Client: The target is the SCP2 sterol-binding domain-containing protein from Streptomyces: MQTIEQAVHRWDAESVTAAPDPFEPAFAADAVAQTFEVMVPARRGWKPAPAGTGERYRFRRTDGPESWTVEFTGDEVRLEPGGTGPVAVEAAGTASDLTLFLWQRLPATGLEVTGDPALLDHWFTLVPPA

The starting nanobody, numbered sequentially along its chain, is: QVQLVESGGGSVQAGGSLRLSCAASGNTSNLFEMGWFRQGPGKEREGVASIVIKDGRPYYTDSVKGRFTISQDNAKNTIYLQMNSLKPEDTAMYFCAGLERKEDKKEYVTKLKYWGRGTQVTVSS

Folding the sequences together gives this model.
């Protein structure tokens, strides 16, 4: 199985000489889902991060039907695929752009952001990068 | 309840190797990830390496990449940390830890919940 890390490394290598192609949409959607299901809790579990105060995020795919709602309370990470209700910030983009943002290759300005942009900037404090 | 028991600590010269083990017992059905933290003298506790139980995906902090390898034996509910090329700065109490995940079709809730008592690793220069 190709990993998200292998795909991002390939993207990085392409970026040295040219603008890289986006990830394939189906691969990217799975990558976003795996990032929230596996990498987010793993990074918080094994790296220093502040306790959650109820920060509630939505990431919405624009080239397909998926969205992900993530909430941080104390040491808990709550992931609600397709979750609804109010959030403090929503970031939207293609699945490829969401993957690149979550893996710090696309800045928040590359996404459609509504709500509190300072909270989106706080994401990588709550979920420290690898 | 899950209980985590570490073994394999000890003293070794710089450049040497040690292998830590952590056995999980009790109701391990919600154990999502296991791994190692360490705390050196006068330092804050830091994550070292972890492994996602169901898919075997490892994580390593940068200071141990290429030197440490985490692995699992799911039949024994045990993880291992092979520590090669040890340095004096690896000296620490090493703690096994476990992430609990509760899943249903609507949500995934994950929390770092289980801790072992620790095993000492001492690396002499």
């Amino acid at each position: 199985m190709q990993t998200i890390e292998q795909a991002v490394h390939r993207w990085d290598a392409e970026s040295v000489t040219a603008a890289p192609d986006p990830f394939e949409p189906a691969f990217a959607a799975d990558a976003v889902a795996q990032t929230f299901e596996v990498m987010v809790p793993a990074r918080r579990g094994w790296k220093p991060a502040p306790a959650g105060t109820g920060e509630r995020y939505r990431f919405r795919r624009t080239d397909g039907p998926e969205s992900w709602t993530v909430e941080f309370t104390g040491d808990e990470v709550r992931l609600e695929p397709g979750g609804t209700g109010p959030v403090a910030v929503e970031a939207a983009g293609t699945a490829s752009d969401l993957t690149l943002f979550l893996w710090q290759r696309l800045p928040a300005t590359g996404l459609e952001v509504t709500g509190d942009p300072a909270l989106l900037d706080h994401w990588f404090t709550l979920v420290p990068p690898a | 309840q899950v209980q985590l028991v570490e073994s394999g600590g000890g003293s070794v010269q710089a450049g040497g190797s040690l292998r830590l083990s952590c056995a999980a017992s009790g109701n391990t059905s919600n154990l999502f990830e296991m791994g190692w933290f360490r705390q050196g003298p006068g330092k804050e506790r830091e994550g070292v390496a972890s492994i996602v139980i169901k898919d075997g995906r490892p994580y390593y902090t940068d200071s141990v990449k290429g030197r440490f390898t985490i692995s699992q034996d799911n039949a024994k509910n045990t993880i291992y940390l092979q520590m090669n090329s040890l340095k004096p700065e690896d000296t620490a109490m090493y703690f096994c830890a476990g992430l609990e995940r509760k899943e249903d079709k609507k949500e995934y809730v994950t929390k770092l919940k289980y801790w072992g008592r620790g095993t000492q690793v001492t690396v002499s220069s």

Consultant: All structures and binding effects here are predicted by computer rather than measured.

Client: The first mutant is E33F with E107Q. Binder Glu33 rests against target Ala42 and Trp46, and binder Glu107 forms a salt bridge with target Arg78. What happens?

Consultant: It underperforms the start in silico. Phe33 keeps only Ala42, and Gln107 trades Arg78 for a hydrogen bond to target Glu80. The pose shifts and binder Ala49 loses its backbone hydrogen bond to Trp46, which may explain the decline.

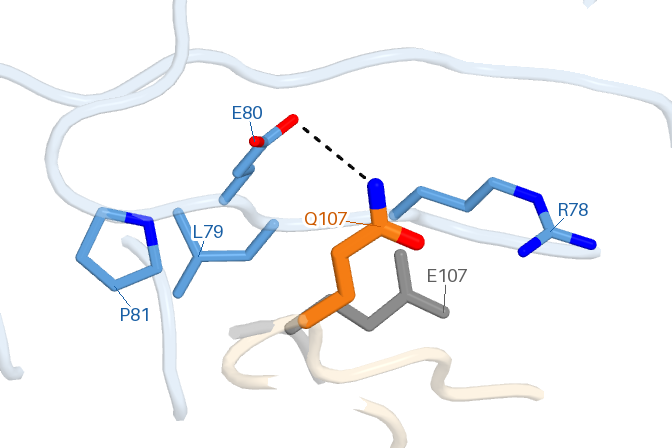
E107Q near target Arg78 and Glu80, with the old side chain gray, the new one orange and target residues blue. Only one of the repeated predictions is pictured each time, with dashes for its possible hydrogen bonds; the text follows the consensus of the predictions, so the two can differ.

Client: What about E33V with L112Q? Both original residues touch target Trp46.

Consultant: Predicted affinity is far lower. No reliable pose emerges, so contacts cannot explain why.

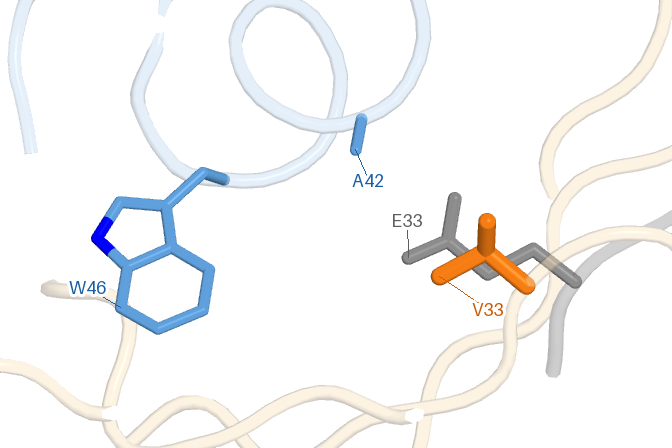
E33V beside target Ala42 and Trp46.

Client: Next come R57F and V109D. Arg57 hydrogen-bonds to target Gln34, and Val109 lies against target Glu76 and Arg78.

Consultant: This is a much poorer predicted binder. Phe57 meets target Met1, Glu5 and Trp103 instead, while Asp109 sits near target Asp75 and Glu76, which probably repel it.

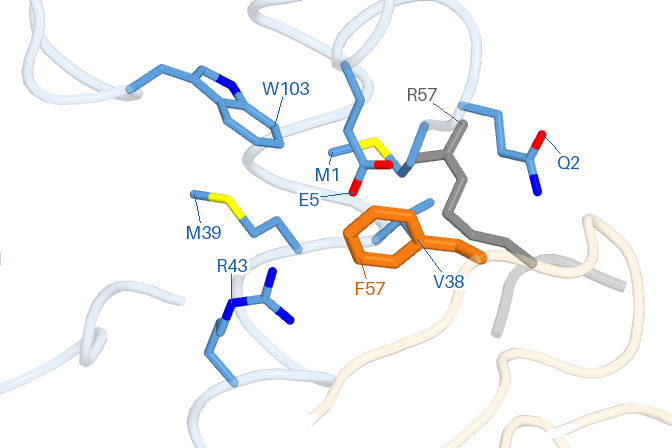
R57F with target Met1, Glu5 and Trp103.

Client: And S50G with K111E? Ser50 contacts target Trp46, and Lys111 lies along target Asp75 and Glu76.

Consultant: The pair is computed to be strongly unfavorable. Gly50 hardly reaches Trp46, and Glu111 puts negative charge beside Glu76. Lost packing and repulsion could both contribute.

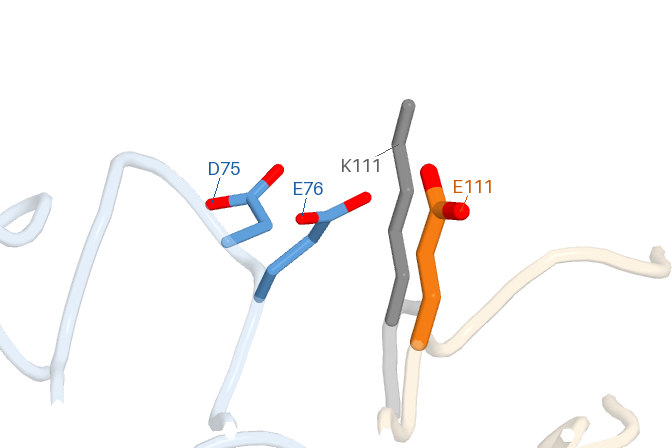
K111E beside target Asp75 and Glu76.

Client: Suppose S50G comes with E33L, changing two neighbors of target Trp46?

Consultant: That mutant is far less likely to bind, by the model. Both new residues only graze the target, and binder Ala49, Tyr59 and Leu99 lose their Trp46 contacts. The tryptophan's cradle seems to come apart.

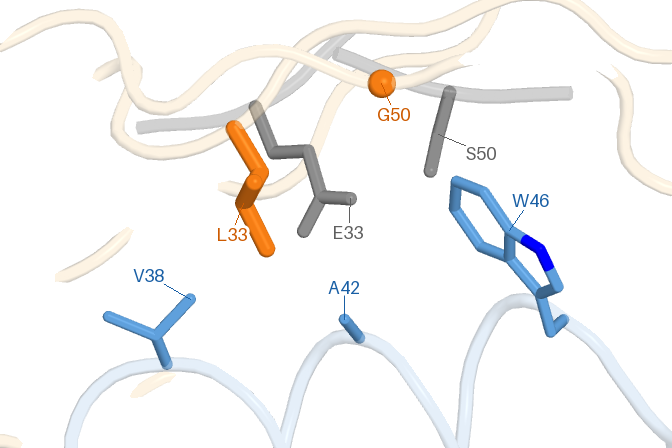
E33L and S50G near target Val38, Ala42 and Trp46.

Client: How do Y59K and Y108F fare? Tyr59 touches target Trp46 and Lys47, while Tyr108 touches target Glu37, Leu79 and Pro81.

Consultant: They underperform badly in silico. Phe108 keeps the tyrosine's contacts, but Lys59 merely brushes target Met39, and binder Ala49 loses its bond to Trp46. That suggests position 59 is responsible, without isolating it.

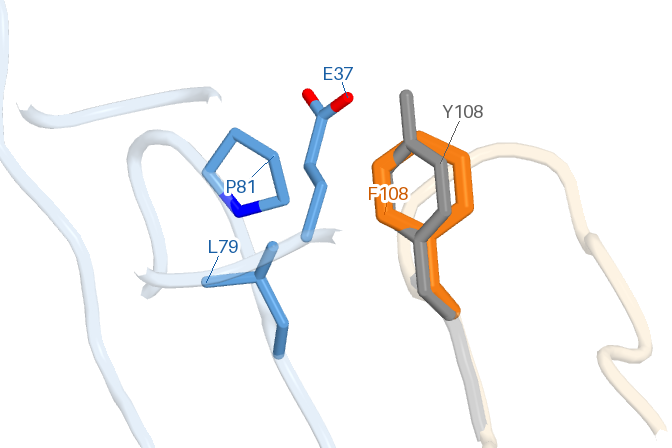
Y108F against target Glu37, Leu79 and Pro81.

Client: Then R57I with Y108L? Arg57 bonds to target Gln34, and Tyr108, besides its packing, pairs backbones with target Leu79.

Consultant: This outperforms the start in silico and becomes the current lead. Ile57 makes little contact, Leu108 keeps its packing and backbone bond with Leu79, and binder Glu107 gains contact with target Glu80. The Gln34 bond and aromatic ring appear dispensable, though the contacts don't clearly explain the gain.

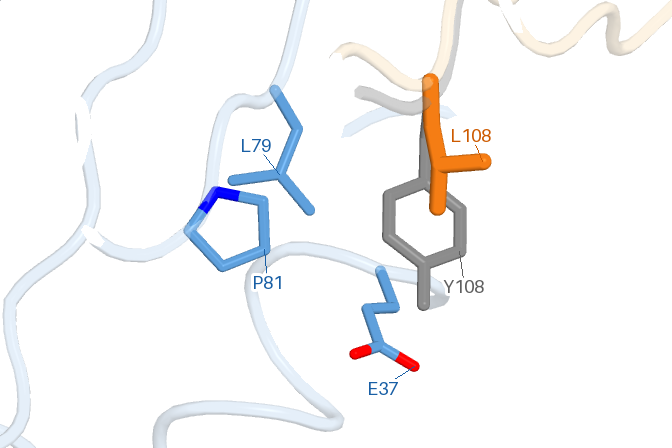
Y108L near target Glu37, Leu79 and Pro81.

Client: On that lead, what do S50K and L99F do? Ser50 touches target Trp46, and Leu99 touches target Gly45 and Trp46.

Consultant: Predicted affinity falls sharply. Lys50 reaches target Ala42 and Trp46, Phe99 scarcely engages, and binder Trp36 and Ala49 lose their backbone bonds to Trp46. The larger side chains may crowd the tryptophan.

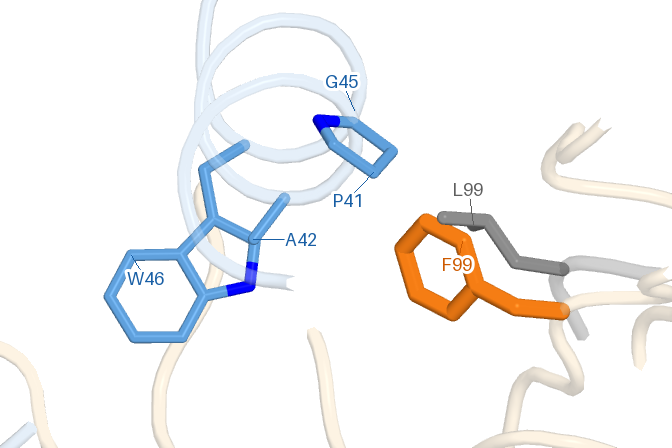
L99F with target Pro41, Ala42, Gly45 and Trp46.

Client: And S50R with V109L, where serine meets target Trp46 and valine meets target Glu76 and Arg78?

Consultant: It is a far poorer predicted binder than the current lead. Leu109 keeps the same partners. Arg50 contacts target Ala42 and Trp46, as lysine did, and the same backbone bonds vanish, again suggesting crowding.

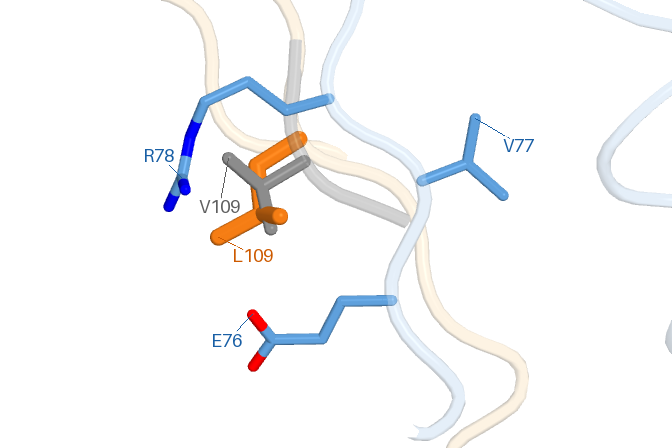
V109L alongside target Glu76, Val77 and Arg78.

Client: What of G35W with L112F? In the current lead, Gly35 only skims target Trp46, and Leu112 target Gly45.

Consultant: The combination is computed to be unfavorable. Both rings reach Gly45, and Trp35 also meets target Ala42 and Trp46. However, binder Glu33, Trp36 and Phe37 lose Trp46, so the new packing seems to displace more useful contacts.

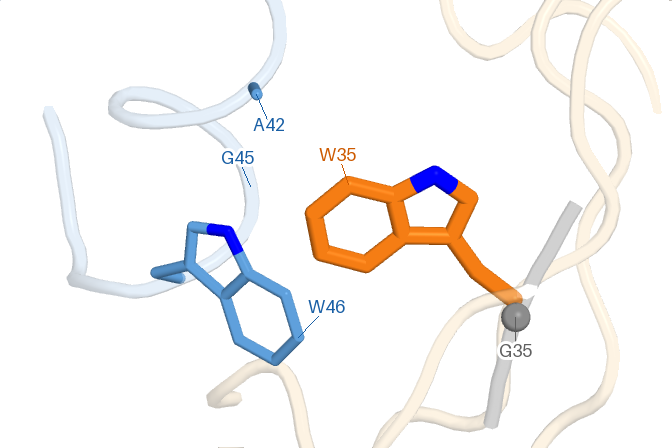
G35W near target Ala42, Gly45 and Trp46.

Client: Next is E33K with S50D. Both original residues flank target Trp46, and Glu33 also touches target Ala42.

Consultant: Binding is less likely, by the model. Asp50 hydrogen-bonds to Trp46, but Lys33 makes little contact, and binder Trp36 and Ala49 lose their backbone bonds to Trp46. The new bond apparently cannot compensate.

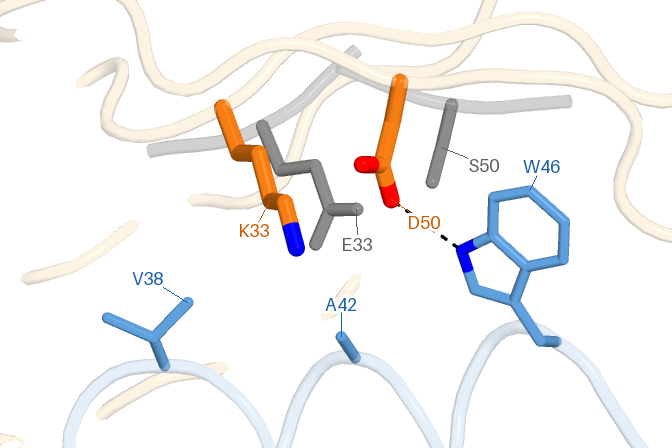
E33K and S50D with target Val38, Ala42 and Trp46.

Client: How about E107Y with L112M? Glu107 bridges to target Arg78 beside target Glu80, and Leu112 grazes target Gly45.

Consultant: Predicted affinity is much lower. Tyr107 touches both neighbors without the salt bridge, and Met112 just brushes target Asp75. Binder Glu33 gains a hydrogen bond to target Trp46, but the backbone bonds to that residue disappear, which may matter more.

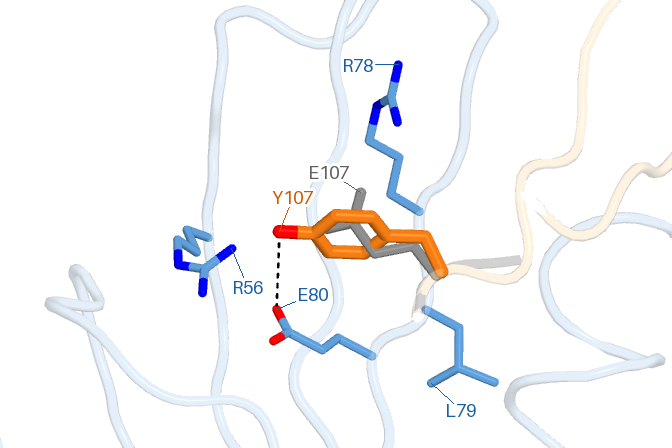
E107Y beside target Arg78 and Glu80.

Client: And L108V with T110I? Leu108 lies against target Leu79. Thr110 touches target Pro41 and pairs backbones with target Val77.

Consultant: This underperforms heavily in silico. Both positions keep their backbone pairing and Ile110 adds target Glu37, but Val108 no longer packs against Leu79. Valine may be too short, and binder Trp36 and Ala49 also lose their bonds to target Trp46.

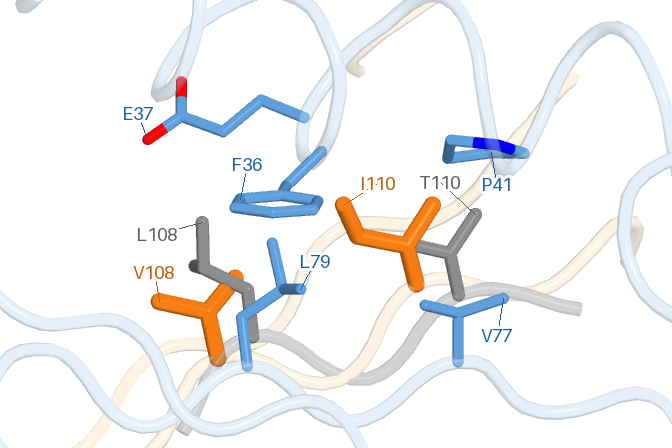
T110I and L108V with target Glu37, Pro41, Val77 and Leu79.

Client: What about V109I with T110Y? Val109 contacts target Glu76 and Arg78, and Thr110 target Pro41 and Val77.

Consultant: It is a better predicted binder and becomes the current lead. Ile109 rests on Arg78. Tyr110 keeps the backbone bond, packs against target Glu37, Pro41 and Val77, and hydrogen-bonds to Glu37's backbone, which binder Arg101 releases. Spanning helix and strand plausibly helps, though neither mutation is tested alone.

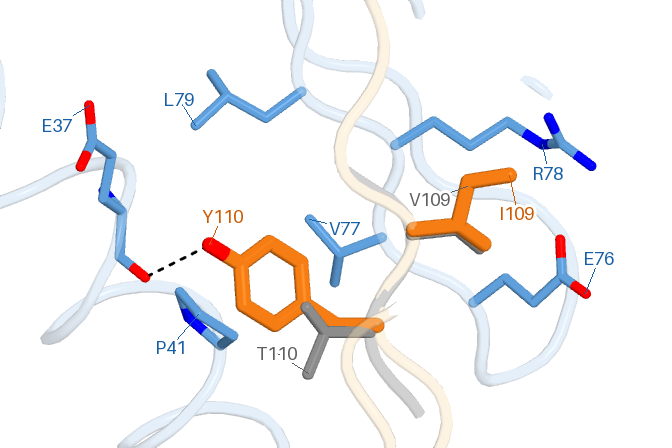
T110Y and V109I with target Glu37, Pro41, Val77 and Arg78.

Client: From there, what follows E33Q with L112I? Glu33 touches target Ala42 and Trp46, and Leu112 now touches Trp46 too.

Consultant: Predicted affinity is about the same, so the lead stays. Gln33 adds a hydrogen bond to Ala42's backbone, and Ile112 adds target Gly45. Both keep Trp46, probably because their sizes hardly change.

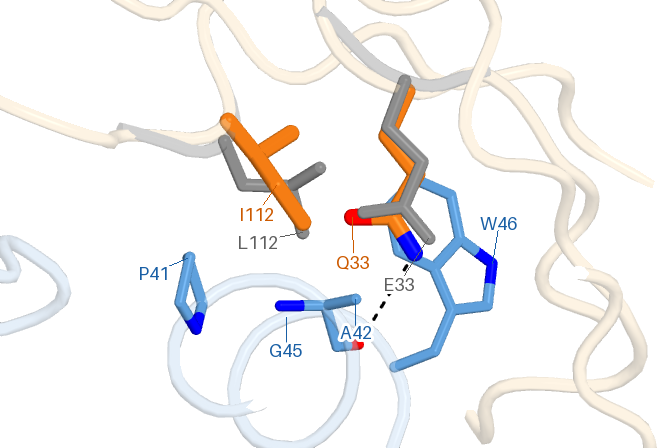
E33Q and L112I near target Ala42, Gly45 and Trp46.

Client: And F32I with D55S? Phe32 leans on target Val38, which Asp55 hardly reaches.

Consultant: The pair is computed to be roughly neutral and is not kept. Ile32 only skims target Glu37, and Ser55 target Met1, suggesting these positions are peripheral.

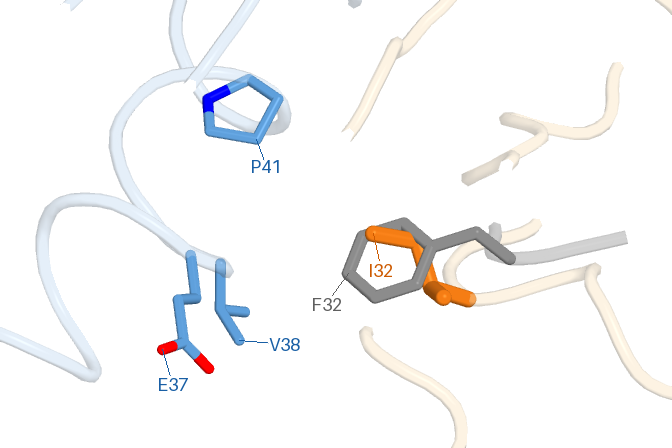
F32I near target Glu37, Val38 and Pro41.

Client: What if E33Q accompanies E107I? Glu33 meets target Ala42 and Trp46, and Glu107 target Arg78 and Glu80.

Consultant: It roughly ties in silico, leaving the lead unchanged. Gln33 keeps both partners, while Ile107 touches only Glu80. Relief from repulsion by Glu80 may offset the lost salt bridge.

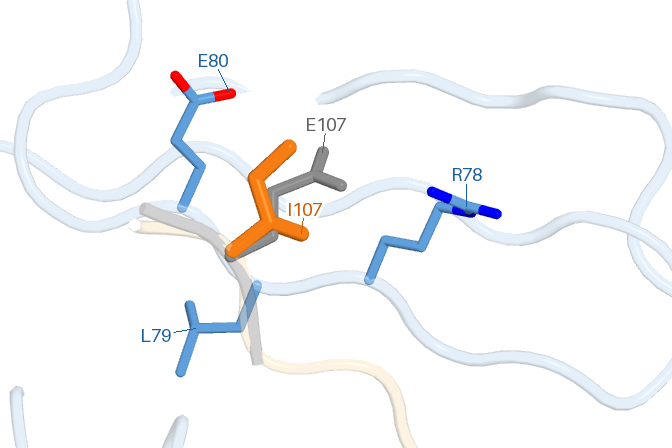
E107I alongside target Arg78, Leu79 and Glu80.

Client: How does G35I with I109F do? Gly35 grazes target Trp46, and Ile109 rests on target Arg78.

Consultant: It is much less likely to bind, by the model. Phe109 adds target Glu76, but Ile35 scarcely reaches Trp46, and binder Glu33 and Trp36 lose hold of it. Added bulk may disturb the fit.

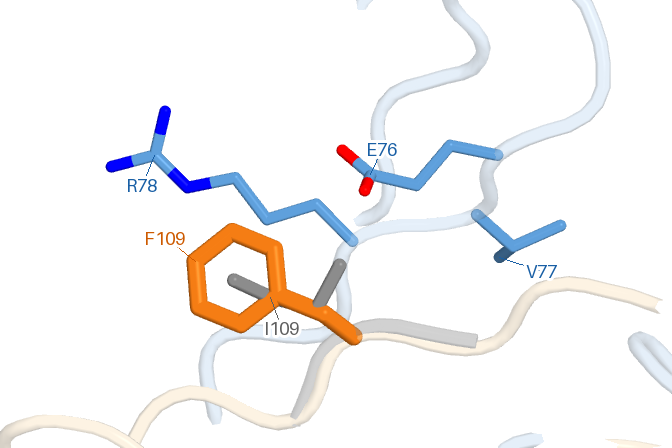
I109F beside target Glu76, Val77 and Arg78.

Client: Which design is best overall?

Consultant: The lead carrying R57I, Y108L, V109I and T110Y, a far better predicted binder than the start, with a confidently modelled interface: QVQLVESGGGSVQAGGSLRLSCAASGNTSNLFEMGWFRQGPGKEREGVASIVIKDGIPYYTDSVKGRFTISQDNAKNTIYLQMNSLKPEDTAMYFCAGLERKEDKKELIYKLKYWGRGTQVTVSS

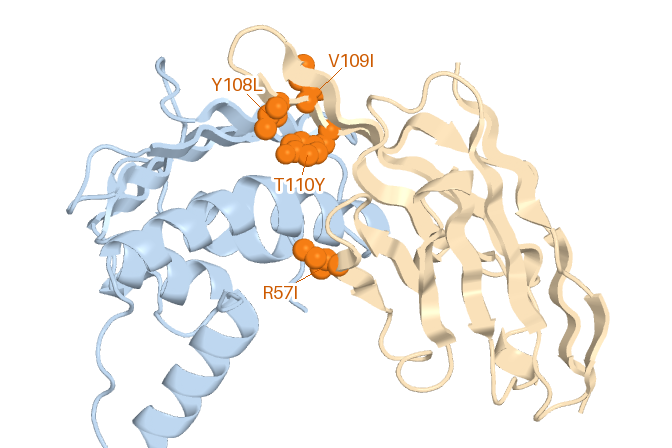
The whole final complex, with the target pale blue, the binder pale orange and side chains that differ from the start as orange spheres.

Client: What does this target want from a binder?

Consultant: The predictions favor two features, although paired mutations leave individual preferences tentative. One is a cradle for target Trp46, made of binder Glu33, Phe37, Ser50, Tyr59, Leu99 and Leu112, with backbone bonds from binder Trp36 and Ala49. It suits glutamate or glutamine at 33, glycine at 35, serine at 50, tyrosine at 59, leucine at 99, and leucine or isoleucine at 112.

The other is CDR3 backbone pairing with the target strand at Val77 and Leu79. Here the predictions favor binder leucine at 108, isoleucine or valine at 109, a tyrosine at 110 that reaches the helix, and lysine at 111. Binder positions 32, 55 and 107 allow some change, and 57 accepts isoleucine. The predictions argue against bulk at 35 or 50, acidic residues at 109 or 111, and changes that break the backbone bonds to target Trp46.